The target was Lin0147, a small protein or possibly a single domain of one, and the binder was a nanobody (VHH) directed at a surface of helices and adjoining loops. All structures were computed rather than measured, as was every verdict on whether a substitution strengthened, weakened or preserved binding.

Target sequence: MSQKLYNMKFAAVYLALIAKVERKGGKAESVHQVTSWLTGYEVSDVLACLDRDVTYGDFFRQAPYYVPERIAITGKICGVRIEEIDDPLMQEIRRLDKLVDWLAKGKTSQQVLEKYEKHK

Starting nanobody: QLQLVESGGGLVQAGGSLRLSCTASGSATGMGWFRQGPGKEREFVAVIRVSTGSTYYVDSVKGRFTISRDNAKNTLYLQMNSLKSEDTAVYYCAAAGPIGDLTIYWGKGTRVTVSS

Modelled complex:
């Protein structure tokens, strides 16, 4: 079941996340910013993956630097509690889903990231 | 493979203080504390980024709890001041693995009981 998601094209899944946020009046730039923050990819690298034959699973497996503050991203998303997910790859995917969910609820990327960072 | 061993839990009177420790067997990019009260879900308390020392706390403990780390001993601390009955829980150490390791590692927990 998770194998299907991991083998989907990054572009297909990621553009659906953007569409969710834009449908609620948010900005694509906010999705790029929270993705970059979580995974350590520069925004330009995230965008470059849209033009490549990269799977969703490999995007997350190949992330340069997962921010340690991500352990604070908890609670329900997609019917599960993030902190209870056993598969580390799925856990990171659901962390991004949680960040995107806040953007879709009207928060700016700055507001979302400030929730998890002490500095400024 | 990363092993975490907590210590320092105990019984303390409301308004008192306690310091928890957690020693890690290997490298981590971040370390933190969670807690689980009786009949409650596990909740986030605090995290520190190993490389910078940057910290983040859940609102309910800000100003009362301080997370810190001794790099030489690979040991995480939680200084808990002005303790309340609501702070009663099993406290778990957590660590984000080194670069290339997605796993979040967990200790077995140390119990803190705050009596009124």
């Amino acid at each position: 079941m998770s194998q299907k998601l991991y083998n989907m094209k990054f572009a297909a899944v990621y553009l659906a996340l953007i569409a969710k946020v834009e449908r609620k009046g948010g900005k694509a730039e906010s999705v790029h910013q929270v993705t970059s923050w979580l995974t350590g990819y520069e925004v330009s690298d995230v965008l470059a993956c849209l033009d490549r034959d990269v799977t969703y699973g490999d995007f997350f497996r190949q992330a340069p630097y997962y921010v340690p503050e991500r352990i604070a991203i908890t609670g329900k998303i997609c019917g599960v509690r993030i902190e209870e997910i056993d598969d580390p790859l799925m856990q990171e995917i659901r962390r991004l889903d949680k960040l995107v969910d806040w953007l879709a609820k009207g928060k700016t990327s700055q507001q979302v990231l400030e929730k998890y960072e002490k500095h400024k | 493979q990363l092993q975490l061993v907590e210590s320092g839990g105990g019984l303390v009177q409301a308004g008192g203080s306690l310091r928890l420790s957690c020693t890690a067997s290997g490298s981590a990019t971040g370390m933190g504390w969670f807690r689980q009260g009786p009949g409650k879900e596990r909740e986030f308390v605090a995290v520190i980024r190993v490389s910078t020392g940057s910290t983040y706390y859940v609102d309910s403990v800000k100003g009362r709890f301080t997370i810190s780390r001794d790099n030489a001993k690979n040991t995480l601390y939680l200084q808990m001041n002005s303790l309340k009955s609501e702070d009663t829980a099993v406290y778990y150490c957590a660590a984000a693995g080194p670069i290339g390791d997605l796993t979040i590692y967990w200790g077995k927990g140390t119990r803190v009981t705050v009596s009124s």

Numbering is sequential along each chain and follows no antibody scheme. The site centred on the target's helical stretch from Pro68 to Ala72. There the binder's Phe34, Val47 and Ile104 gathered around Ile71, its Phe44 and Tyr56 met Ala72, and its Arg49 formed a salt bridge with Glu69. Farther out, the binder's Ile99 and Leu102 rested on the target's Tyr65 and Tyr66, and its Glu41 paired with Arg81. Each trial altered the running best, initially this starting design, and was judged against it.

The first trial gave reason to expect that T29Y made binding weaker. The binder's Thr29 had only grazed the target's Tyr65 and Pro68. A tyrosine might in principle have filled that gap, but the variant could not be placed reliably on the target, perhaps because the ring was too bulky. Threonine stayed.

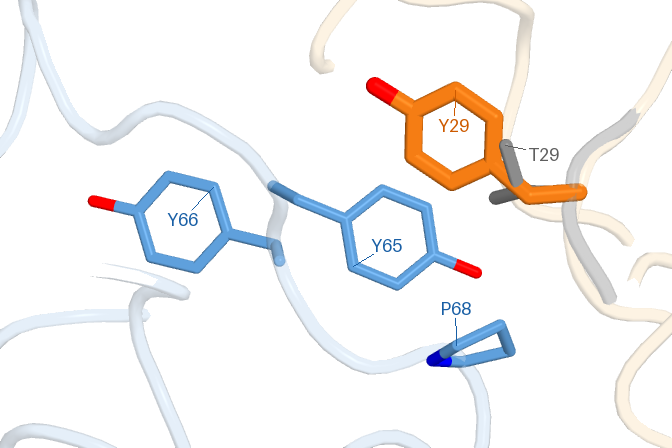
T29Y is shown near the target's Tyr65, Tyr66 and Pro68, with the old side chain gray, the new one orange and target residues blue. Only one of the repeated predictions is pictured each time, with dashes for its possible hydrogen bonds; the description keeps to bonds found in a majority of the models.

Consider next I104L, which was predicted to hurt binding. The binder's Ile104 had lain against the target's Ile71, and with leucine no dependable complex emerged. The two side chains share their size and hydrophobicity but branch at different carbons, so shape probably mattered here. The running best was unchanged.

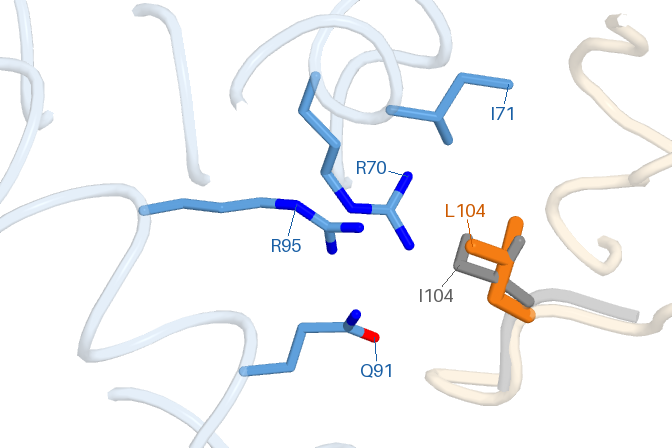
I104L is shown with the target's Arg70, Ile71, Gln91 and Arg95.

When R49K/L102N was tried, modelled binding dropped. The binder's Arg49 had touched the target's Pro68 while pairing with Glu69, and its Leu102 had nestled against Tyr66, Pro88 and Leu89. Lysine kept the charge without the broad guanidinium group, and asparagine brought an amide to a nonpolar patch. Either could have been responsible, and the pair, whose binding mode was uncertain, was discarded.

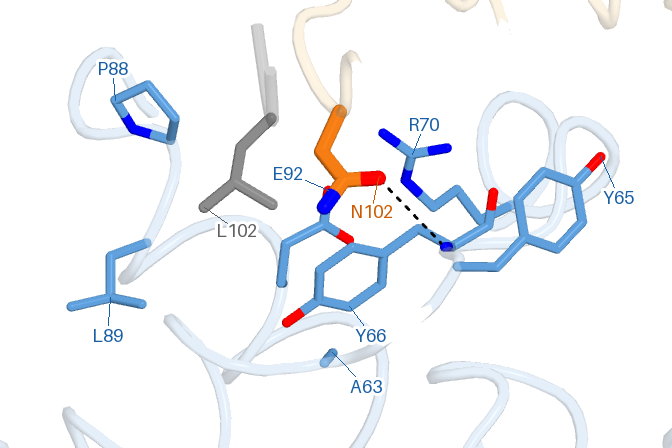
L102N is shown with target residues including Tyr66, Pro88 and Leu89.

Introduced into the binder, V47F improved the predicted affinity. Valine had reached only the target's Ile71, whereas phenylalanine extended across Pro68 and Glu69 as well. The binder's Thr29 and Ala96 also settled against Pro68, and its Arg49 gained a hydrogen bond to Tyr65. The broad ring apparently seated the central helix more snugly, and this variant became the running best.

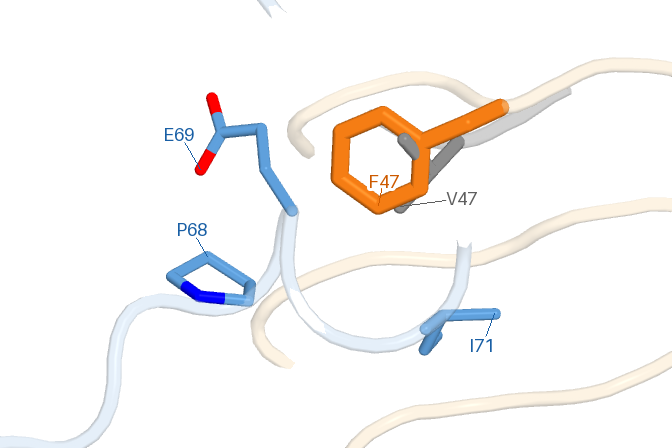
V47F is shown beside the target's Pro68, Glu69 and Ile71.

With A96V, there was reason to expect weaker binding. Valine touched the target's Pro68 and Ile71 just as the binder's alanine had, so its extra bulk found no new partner, and a hydrogen bond from the backbone of the binder's Leu102 to the target's Arg70 disappeared. The branched side chain may have crowded an already close fit. Alanine was retained.

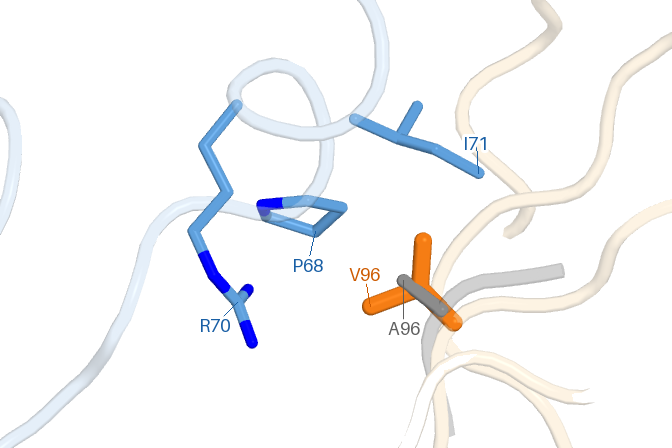
A96V is shown with the target's Pro68, Arg70 and Ile71.

The next case, I104P, was predicted to help binding. The binder's residue 104 left the target's Ile71 for Pro88, while its Leu102 gave up both Pro88 and the backbone hydrogen bond to Arg70. These contacts alone did not explain the gain, although proline may have stiffened the loop in a suitable shape. It was carried forward alongside Phe47.

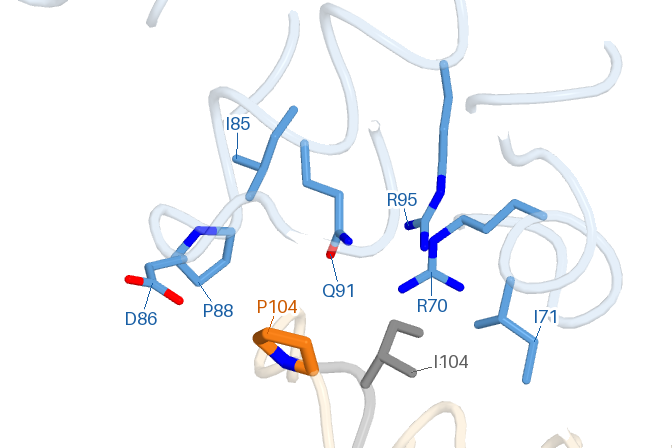
I104P is shown among target residues including Arg70, Ile71 and Pro88.

P104W was tried, and modelled binding fell sharply. The binder's compact proline had rested on the target's Pro88, but the tryptophan variant found no credible placement. A large indole probably fitted poorly there, and any backbone restraint from proline was gone. Proline stayed.

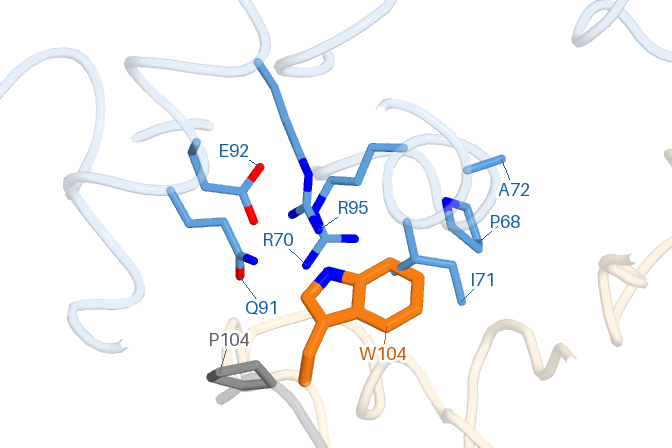
P104W is shown with target residues including Arg70, Ile71 and Gln91.

Introduced together, F47V/A96D severely compromised the predicted affinity. The binder lost the ring that had spanned the target's Pro68, Glu69 and Ile71, and acquired a carboxylate where Ala96 had met Pro68. No trustworthy complex resulted, and neither substitution was kept. Valine was already the poorer choice at 47, and burying a charge plausibly added to the cost, though aspartate was never tested alone.

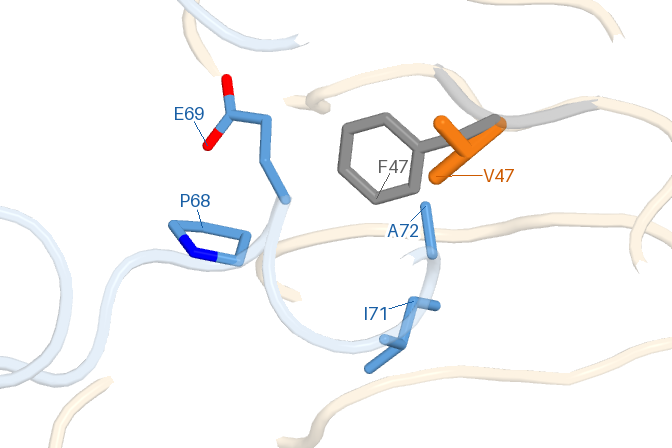
F47V is shown with the target's Pro68, Glu69, Ile71 and Ala72.

There were grounds to expect that Y56Q weakened binding. The binder's Tyr56 had lain against the target's Ala72, Lys115 and Tyr116. Glutamine kept Tyr116 and hydrogen-bonded to the backbone of Lys115, but let go of Ala72, and the binder's Leu102 parted from Glu92. The polar bond seemingly did not repay the loss of a largely nonpolar ring, and tyrosine remained.

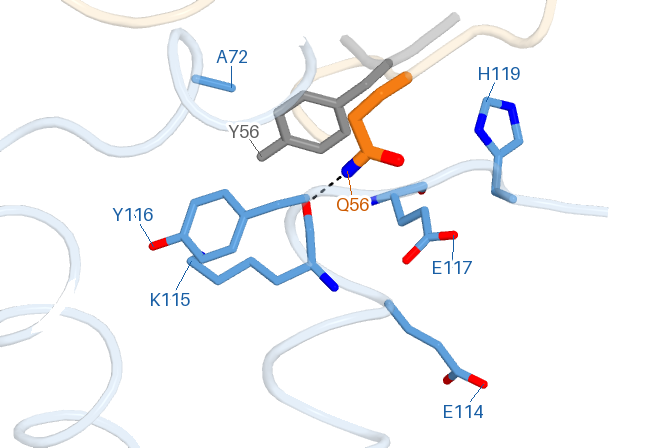
Y56Q is shown near target residues including Ala72, Lys115 and Tyr116.

Take next F47A, which was predicted to hurt binding badly. The binder's ring over the target's Pro68, Glu69 and Ile71 shrank to a methyl group, and the complex could no longer be modelled with confidence. Together with the valine result, this suggested that position 47 needed enough bulk to cover the helix. Phenylalanine was kept.

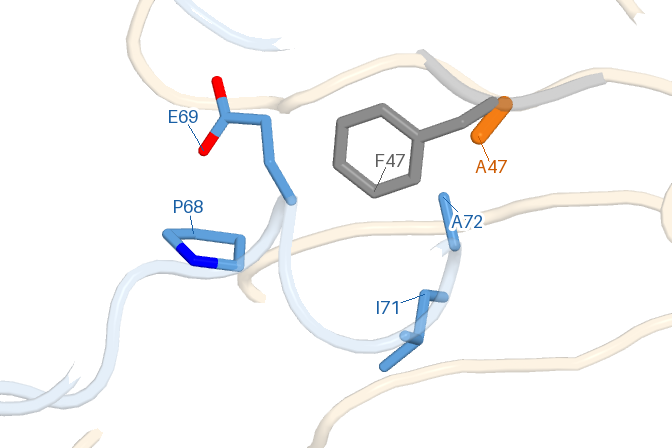
F47A is shown beside the target's Pro68, Glu69, Ile71 and Ala72.

When P104E was tried, computed binding dropped steeply. A flexible, charged side chain replaced the binder's proline against the target's Pro88, leaving the binding mode unresolved. Glutamate is costly to strip of water and might also have been repelled by the target's nearby Asp86. The running best stood.

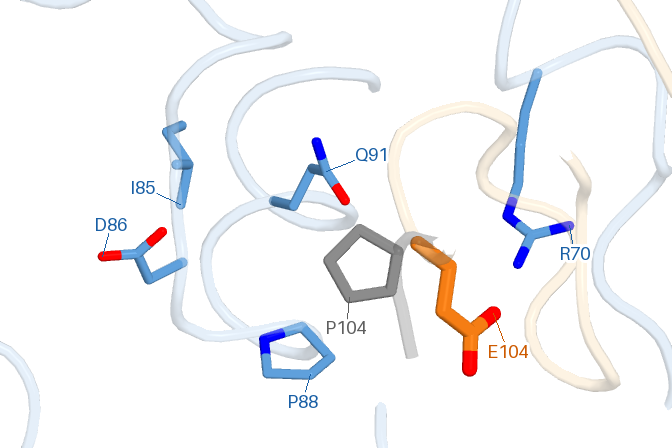
P104E is shown with target residues including Ile85, Asp86 and Pro88.

Placed in the binder, Y56V left the predicted affinity roughly conserved. Valine held on to the target's Tyr116 but not Ala72 or Lys115, and the binder's Leu102 again lost Glu92. Since glutamine had fared worse with similar losses, nonpolar contact with Tyr116 appeared to matter more than size. With no clear gain, valine was not adopted.

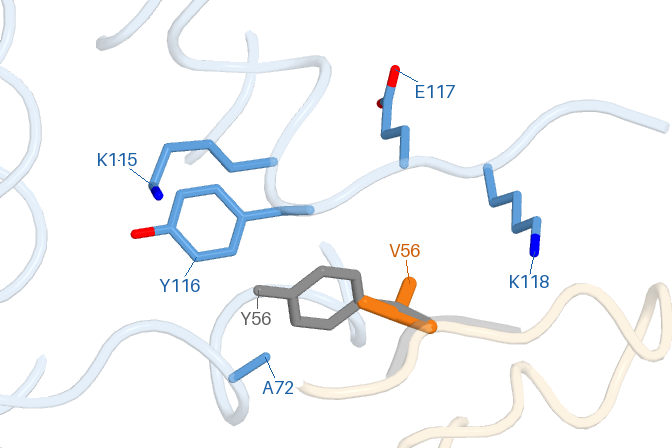
Y56V is shown with target residues including Ala72, Lys115 and Tyr116.

For G30Y/T52G, there was reason to expect much weaker binding. The binder's Gly30 had just brushed the target's Pro68 and Ile71, and its Thr52 had scarcely reached Lys120, so lost contacts explained little. Tyrosine may have crowded the helix, or the new glycine may have loosened its loop. Without a reliable structure or separate tests the cause stayed open, and both were dropped.

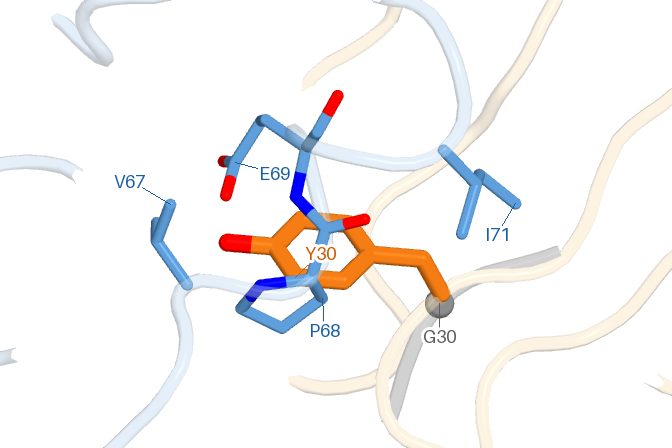
G30Y is shown with the target's Val67, Pro68, Glu69 and Ile71.

Consider now Y56F/I99V, which was predicted to help binding. The binder's Phe56, lacking the hydroxyl, kept the target's Ala72 and Tyr116 and exchanged Lys115 for Glu69, while the shorter Val99 still met Tyr65. Elsewhere the binder's Arg49 drew away from Pro68, and its Leu102 from Glu92. The ring may have sat better against the central helix, but neither substitution could be credited alone. Both entered the running best.

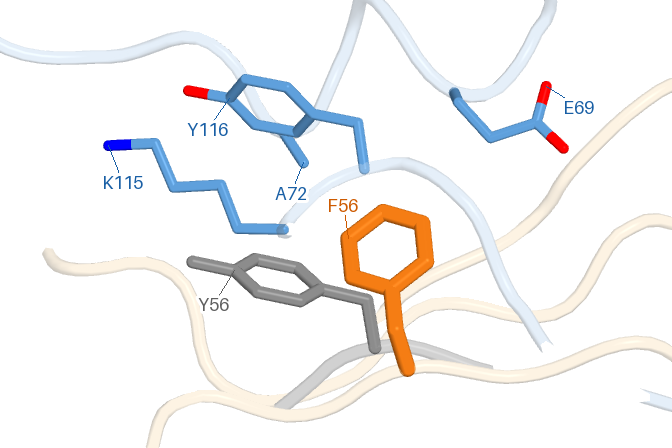
Y56F is shown with the target's Glu69, Ala72, Lys115 and Tyr116.

The reversion P104I was tried, and modelled binding declined. Isoleucine returned from the target's Pro88 to Ile71, the binder's Leu102 recovered Pro88 and its backbone hydrogen bond to Arg70, and its Arg49 regained Pro68. That restored contacts accompanied a poorer result supported the inference that proline acted through loop conformation. Proline was retained.

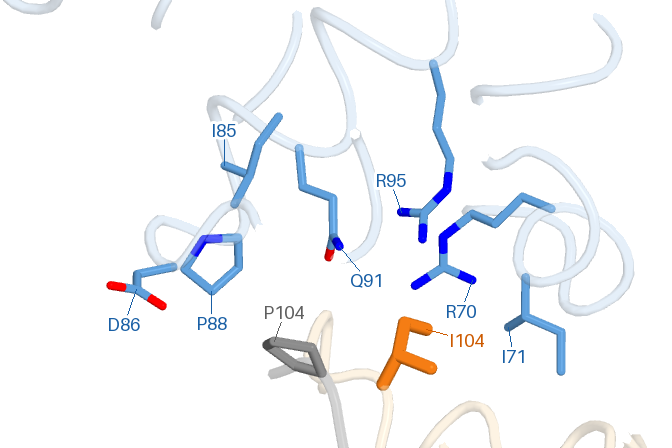
P104I is shown among target residues including Arg70, Ile71 and Pro88.

Introduced into the binder, R49Y greatly compromised the predicted affinity. Arginine had supplied a salt bridge to the target's Glu69 and a hydrogen bond to Tyr65. Neutral tyrosine could not reproduce the charge pairing, a likely reason why no convincing complex was found. Arginine stayed.

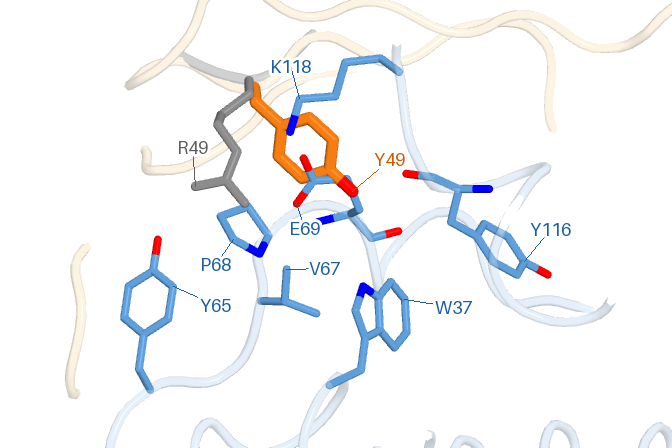
R49Y is shown with target residues including Tyr65, Pro68 and Glu69.

There was reason to expect that T29L/T55Q made binding neither stronger nor weaker. The binder's Leu29 added the target's Tyr65 to the Pro68 contact made by threonine, while its residue 55 hardly reached Lys118 in either form. The binder's Arg49 also picked up Pro68, and its Ala96 Ile71. The added packing brought no evident benefit, unless the substitutions offset each other, and they were not kept.

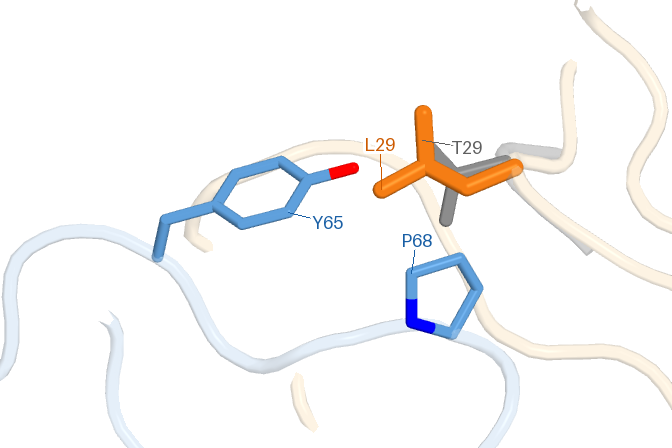
T29L is shown beside the target's Tyr65 and Pro68.

Take next F56D/P104Q, which was predicted to hurt binding severely. The binder's Phe56 had lain against the target's Glu69, Ala72 and Tyr116, and its Pro104 against Pro88. Aspartate presumably brought like charge near Glu69, and glutamine removed proline's restraint. The variant had no well-defined placement, the two effects could not be separated, and it was set aside.

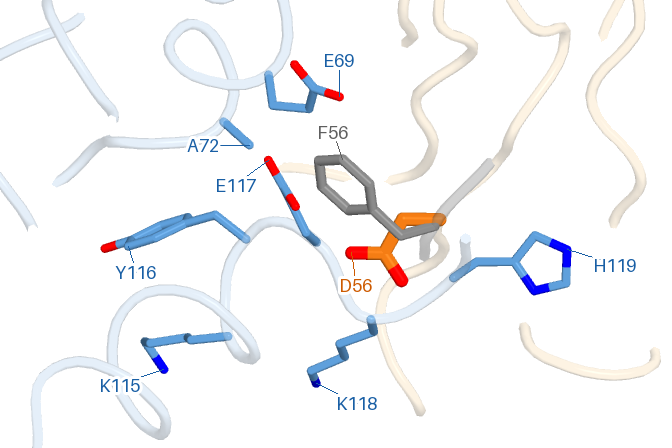
F56D is shown with target residues including Glu69, Ala72 and Tyr116.

The best design overall carried V47F/Y56F/I99V/I104P. It was predicted to bind far better than the starting nanobody, and its interface was modelled with confidence.

Final sequence: QLQLVESGGGLVQAGGSLRLSCTASGSATGMGWFRQGPGKEREFVAFIRVSTGSTFYVDSVKGRFTISRDNAKNTLYLQMNSLKSEDTAVYYCAAAGPVGDLTPYWGKGTRVTVSS

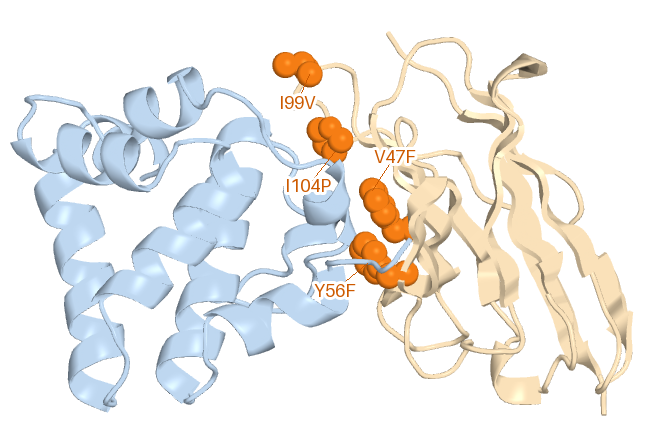
The whole final complex is shown with the target pale blue, the binder pale orange and the side chains that differ from the start as orange spheres.

Against this target, the predictions favored a binder that covered the helix from Pro68 to Ala72 with closely fitting nonpolar groups and answered the charge of Glu69. On the binder, that meant a broad phenylalanine at 47, arginine at 49 and a small alanine at 96, with proline at 104 against the target's Pro88. Binder position 56 suited a hydrophobic side chain against Tyr116, and did best as phenylalanine in combination with Val99 against Tyr65. The binder's Phe34, Phe44, Leu102 and Glu41 completed the interface at the target's Thr74, Ala72, Tyr66 and Arg81, respectively, though none was varied alone.

The predictions disfavored shrinking the binder's residue 47, replacing its Arg49 with tyrosine, enlarging 96, putting tyrosine at 29 or glutamine at 56, and exchanging Pro104, above all for a bulky aromatic or acidic residue. Additional contacts were no guarantee of improvement when they came at the expense of the side chains that best fitted the site.